# Designing an antibody Fv against a DUF2283 protein

The target was the DUF2283 domain-containing protein from Methanobacterium: MINKKPEKMGMEYDLKNDSLFLYKKDKTNYNESIEIGEDFILDFDENSVPISFEMLDVSKILGVKKFSVKNLKKLSGVIGISKDSIRIKLEFIVPAHREKLKKPVLFEVPNDFNLPNTITNLDLAKA

The starting Fv, numbered sequentially along each chain, was: VH: EVQLQQSGPELVKPGASVKMSCKASGYTFTDYAMHWVKQKPGQGLEWIGYIDPGDGDTKYNEKFKGKATLTSDKSSSTAYMELSSLASEDSAVYYCARDETLIDMAYWGQGTLVTVSA VL: NIMMTQSPSSLAVSAGEKVTMSCKSSQSFPSTKYVPPAIAWYQQKPGQSPKLLIYWAPIRFSGVPDRFTGSGSGTDFTLTISSVQAEDLAVYYCHQSSYGNTFGGGTKLEIK

All structures and binding outcomes described here were computed predictions rather than measurements.

## CDR-L1 and its neighbours

The first candidate combined VH D57Y with VL Y34Q. VH D57 only grazed target K100, whereas VL Y34 hydrogen-bonded to target D39, lay against D39, F40, I61 and F107, and paired backbones with L106. In silico the candidate was level with the starting design, which remained the incumbent. Glutamine kept the hydrogen bonds but packed only against target F107. The new VH tyrosine rested on target K100 and VH K59 gained a salt bridge to target E99, perhaps offsetting the lost packing.

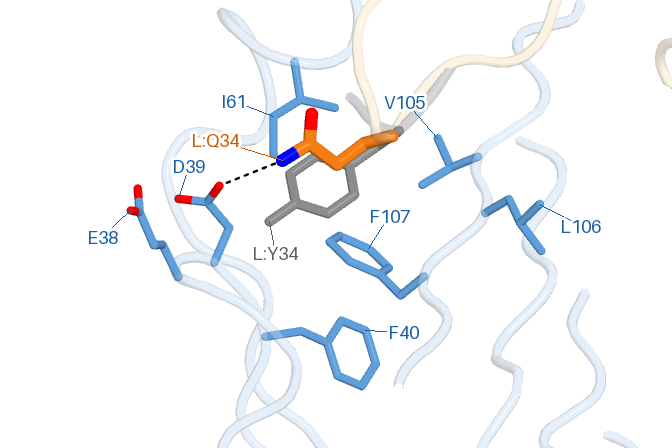
VL Y34Q is shown with the old side chain in gray, the new in orange, and target residues including D39, F40, I61 and F107 in blue. These views use one predicted model apiece and draw its polar contacts as dashes; only those that persist from model to model count as bonds in the text.

VL V35L lengthened a side chain that sat against target I61. It underperformed the incumbent in silico. The leucine met target L62 instead, and VH L102 lost its backbone hydrogen bond to target K89, suggesting that the extra length shifted how the Fv was seated.

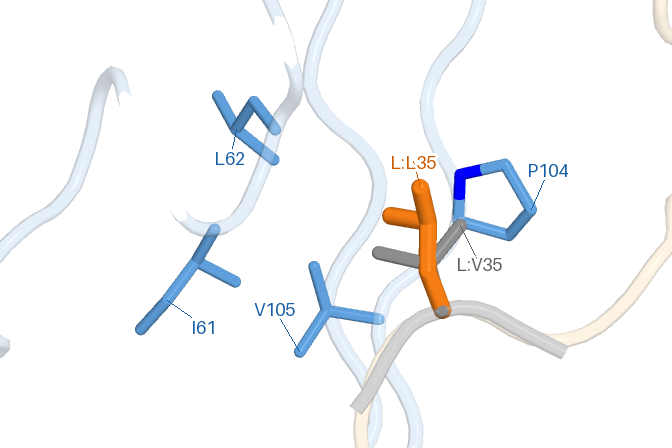
VL V35L is shown beside target I61, L62, P104 and V105.

Next, VL Y34L replaced the tyrosine at the target's D39 and F40 patch, while VL Y55K replaced a framework tyrosine that lay along target K89 and hydrogen-bonded to it. The pair underperformed by a wide margin, and no reliable binding arrangement was predicted. Leucine cannot make a side-chain hydrogen bond, and lysine might repel target K89, so either could have been responsible.

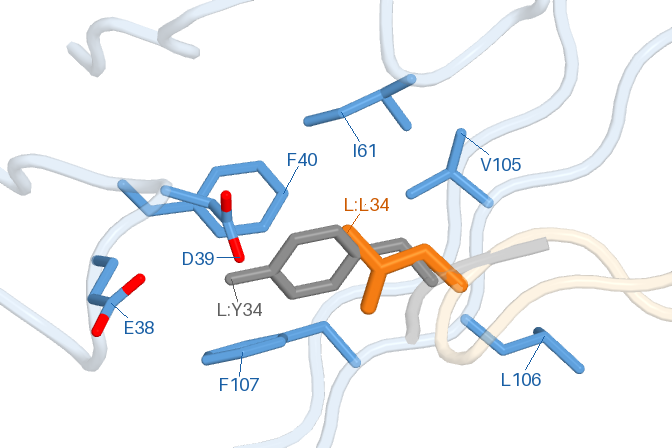
VL Y34L is shown with target D39, F40, I61 and F107.

VL K33I came with VL Y34V, changing the same loop tyrosine and the lysine that formed a salt bridge with target E38. This candidate fell far below the incumbent in silico and could not be placed on the target with confidence. Two aliphatic side chains probably made poor partners for the target's acidic E38 and D39.

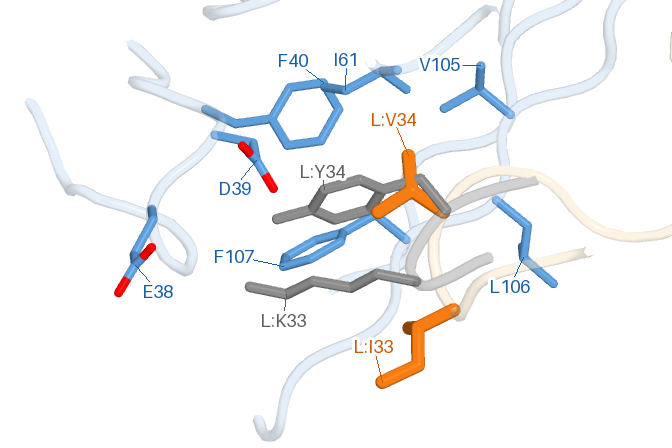
VL Y34V and K33I are shown near target E38, D39, F40 and F107.

## The VH loops and the target strands

VH D57E and VH T101P altered two marginal contacts: the aspartate brushed target K100, and the threonine brushed target K74, S76 and E91. Together they outperformed the incumbent in silico, and both were carried forward. The longer glutamate reached target K100 in a salt bridge, while the proline stayed peripheral. That bridge, or a stiffer CDR-H3, may have outweighed several costs: VH D99 came near the like-charged target E91, VH L102 lost its backbone bond to target K89, and VL K33 lost its salt bridge.

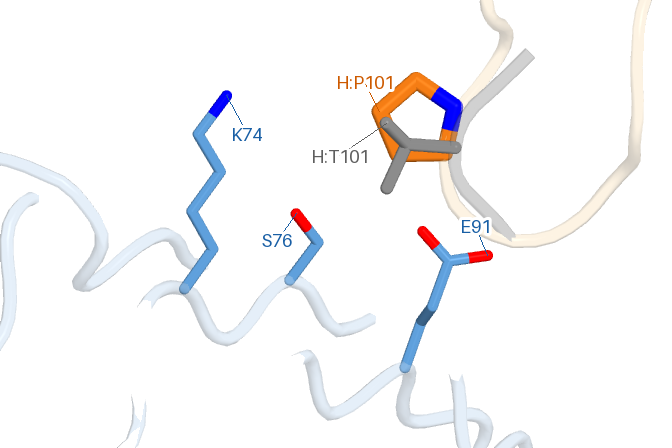
VH T101P is shown with target K74, S76 and E91.

VH L102Y replaced a leucine nestled against two target strands, at S76 to V78 and K89 to E91, with a backbone hydrogen bond to E91. On its own, this replacement underperformed severely in silico. No dependable complex emerged, most plausibly because the long, rigid ring did not fit the space the leucine had occupied.

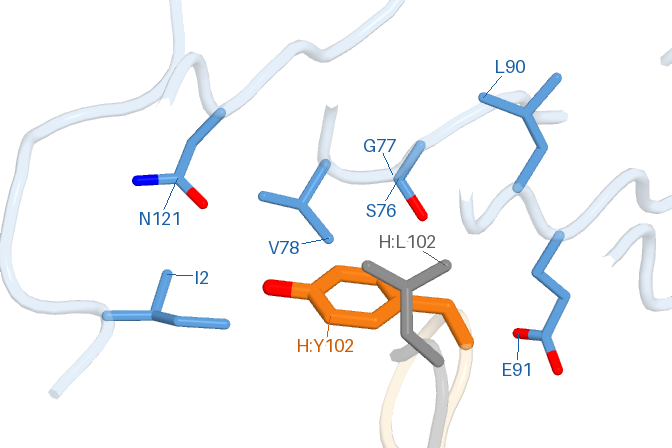
VH L102Y is shown among target residues including S76, G77, V78, L90 and E91.

VH L102N changed that leucine again, alongside VL V35I, where the valine now touched target I61 and L62. The predicted result was far poorer than the incumbent. Isoleucine retained both of the valine's contacts. Asparagine hydrogen-bonded to the backbone of target S76, L90 and E91 but gave up the packing along S76 to V78. Those polar bonds probably did not repay the lost hydrophobic burial, although the two replacements were not separated.

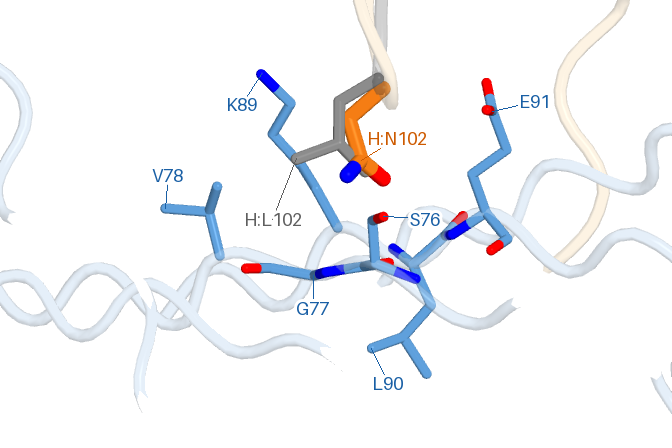
VH L102N is shown against target S76 to V78 and K89 to E91.

## The VL loops along helix and strand

VL T32N replaced a threonine that leaned on target I61 and hydrogen-bonded to its backbone. The candidate outperformed in silico and became the incumbent. Asparagine kept the hydrogen bond and dropped the packing, so the contacts did not explain the gain.

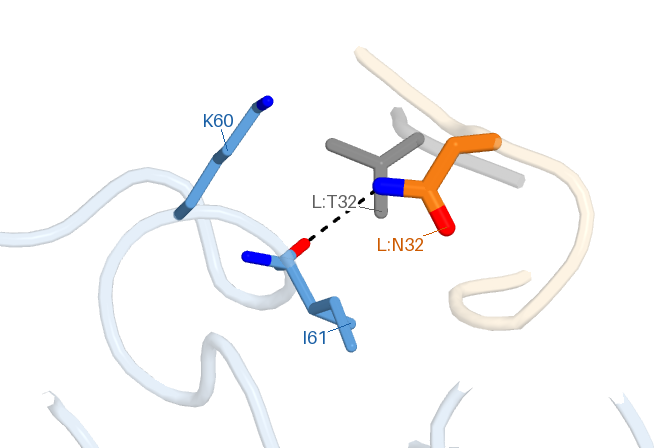
VL T32N is shown next to target K60 and I61.

VH Y32S, at a position without any persistent target contact, was paired with VL Y34W, where tyrosine still engaged target D39, F40, I61, L106 and F107. In silico, the combination underperformed. Tryptophan preserved the hydrogen bonds but no longer packed against target D39 or F40, while VL V35 lost target L62 and VL Y99 lost target L101. The bigger ring may have disturbed the fit, and salt bridges gained from VH D52 and D55 to target K100 were evidently not enough to compensate.

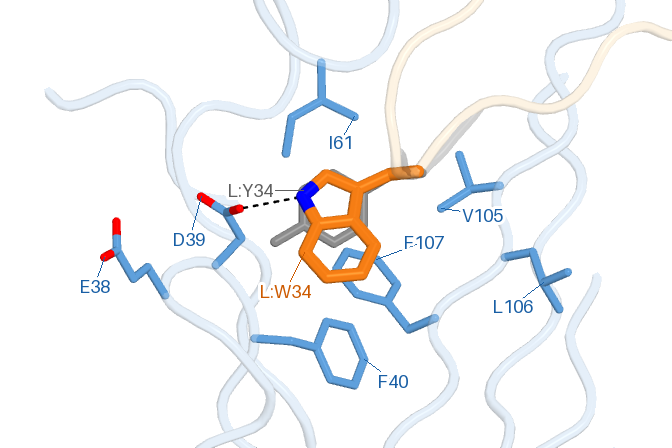
VL Y34W is shown with target D39, F40, I61 and F107.

VL P36L replaced a proline lying over target P104, V105 and L106, and VL Y99S removed a ring resting on target L101. This pair outperformed the incumbent in silico, and both replacements were kept. The leucine packed against target L106 and formed a backbone hydrogen bond with P104, while the serine made only glancing contact. VL A38 and S97 engaged target K102 as VH D99 lost its salt bridge there. Leucine has the backbone NH that proline lacks, an attractive explanation, though the serine may also have contributed.

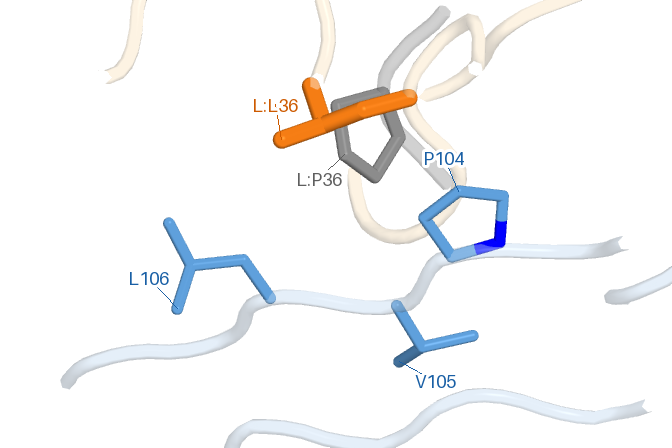
VL P36L is shown along target P104, V105 and L106.

VL S97Y then replaced the serine hydrogen-bonded to target K102. The prediction was essentially unchanged, and the incumbent stayed. The ring packed against the lysine instead, apparently a roughly even trade, even though VL A38 lost target K102 and VH L102 lost target K89.

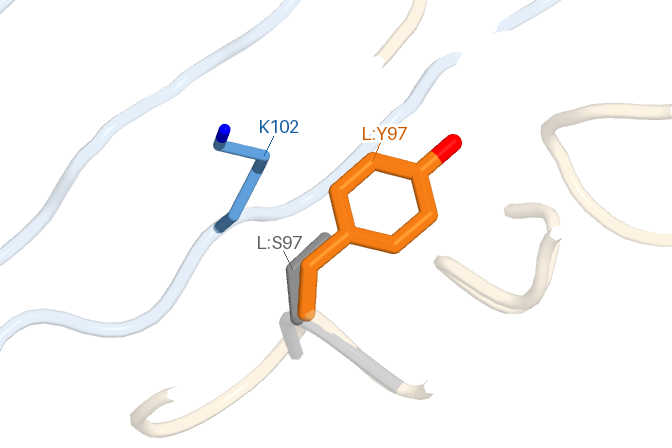
VL S97Y is shown beside target K102.

## CDR-H3 and the surrounding contacts

VH P101G and VH L102I changed the proline that skimmed target K74, S76 and E91 and the leucine spanning both strands, by now backbone-bonded to target K89 and E91. The candidate underperformed in silico. Isoleucine still touched both strands but lacked those hydrogen bonds and the packing against target G77 and L90. Branching close to the backbone, added flexibility from glycine, or both may have unsettled the loop.

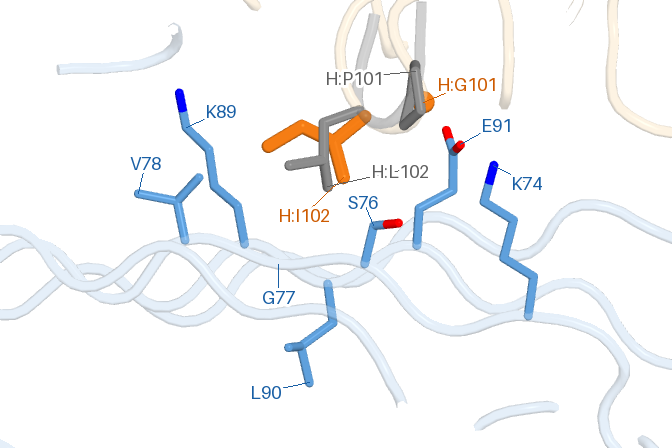
VH L102I and P101G are shown with target K74, S76 to V78 and K89 to E91.

VH I103D, at a residue only lightly touching target E91, accompanied VL Y34N at the tyrosine covering target D39, F40, I61 and F107. Predicted performance fell below the incumbent's. Asparagine bonded to the backbone of target L106 and kept F107, but lost D39, F40 and I61. The aspartate merely skirted target K89, with no salt bridge, so it probably offered little in return.

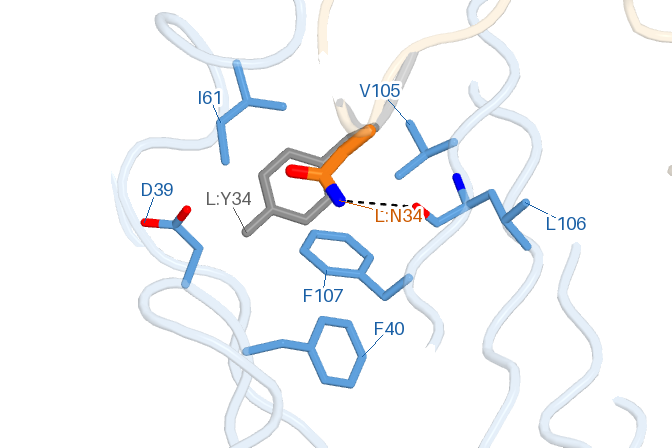
VL Y34N is shown with target D39, F40, I61, L106 and F107.

VH Y50F removed the hydroxyl from a tyrosine at the fringe of target K100, and VL S98K replaced a serine whose backbone paired with that of target K102. The candidate roughly matched the incumbent in silico and was not adopted. Phenylalanine made no lasting contact, while lysine kept the backbone bond and added packing against target L101. A main-chain interaction presumably left some freedom in the side chain.

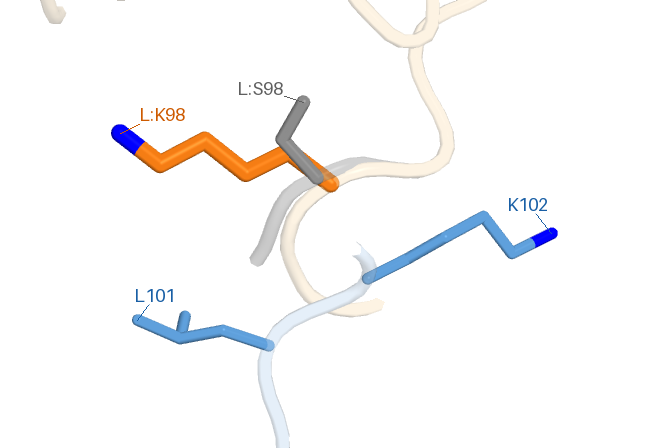
VL S98K is shown with target L101 and K102.

VL Y34H put a smaller ring at the target's D39 and F40 patch, and VL W56R replaced a tryptophan lying against target K89 and P104. These underperformed heavily in silico. Histidine held target L106 and F107 but lost D39, F40 and I61. Arginine kept target P104 and bonded to the backbone of L90, yet it and VL Y55 both lost target K89. Repulsion from that lysine may have compounded the loss of aromatic packing.

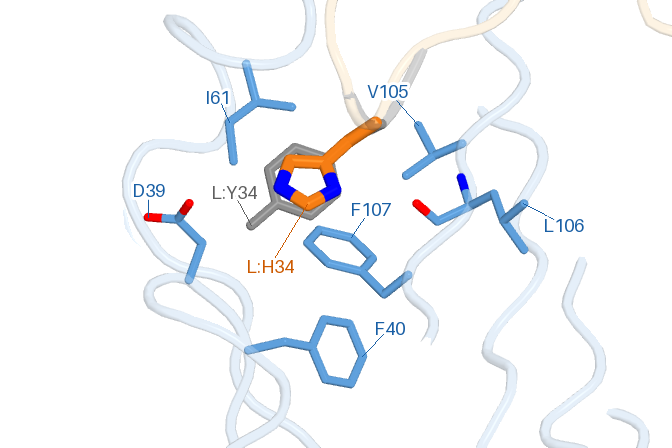
VL Y34H is shown with target D39, F40, I61, L106 and F107.

## The interface as a whole

The best design carried VH D57E and T101P with VL T32N, P36L and Y99S. It far outperformed the starting Fv in silico, and its interface was predicted with confidence.

Its sequence was: VH: EVQLQQSGPELVKPGASVKMSCKASGYTFTDYAMHWVKQKPGQGLEWIGYIDPGDGETKYNEKFKGKATLTSDKSSSTAYMELSSLASEDSAVYYCARDEPLIDMAYWGQGTLVTVSA VL: NIMMTQSPSSLAVSAGEKVTMSCKSSQSFPSNKYVLPAIAWYQQKPGQSPKLLIYWAPIRFSGVPDRFTGSGSGTDFTLTISSVQAEDLAVYYCHQSSSGNTFGGGTKLEIK

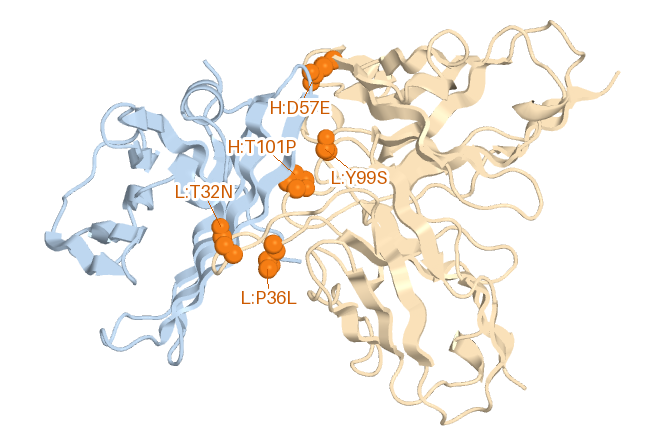
The whole final complex is shown with the target in pale blue, the binder in pale orange, and side chains that differ from the start as orange spheres.

The predictions favored leucine at VH 102, lying across the target's S76 and E91 strands, and tyrosine at VL 34, combining a hydrogen bond to target D39 with packing against F40, I61 and F107. VL 34 was never changed alone, and only the candidate with glutamine there held level. Around these positions, the favored design kept a compact valine at VL 35 against the target helix, and aromatic VL Y55 and W56 beside target K89.

The predictions also favored asparagine at VL 32, glutamate at VH 57 reaching target K100 in company with VH P101, and leucine at VL 36 pairing backbones with target P104 in company with VL S99. VL 97 and 98 tolerated larger side chains near target K102 without predicted benefit. The clearest things to avoid were tyrosine at VH 102 and leucine at VL 35. Paired replacements also argued, less directly, against asparagine or isoleucine at VH 102, losing the bond from VL 34 to target D39, and placing positive charge beside target K89.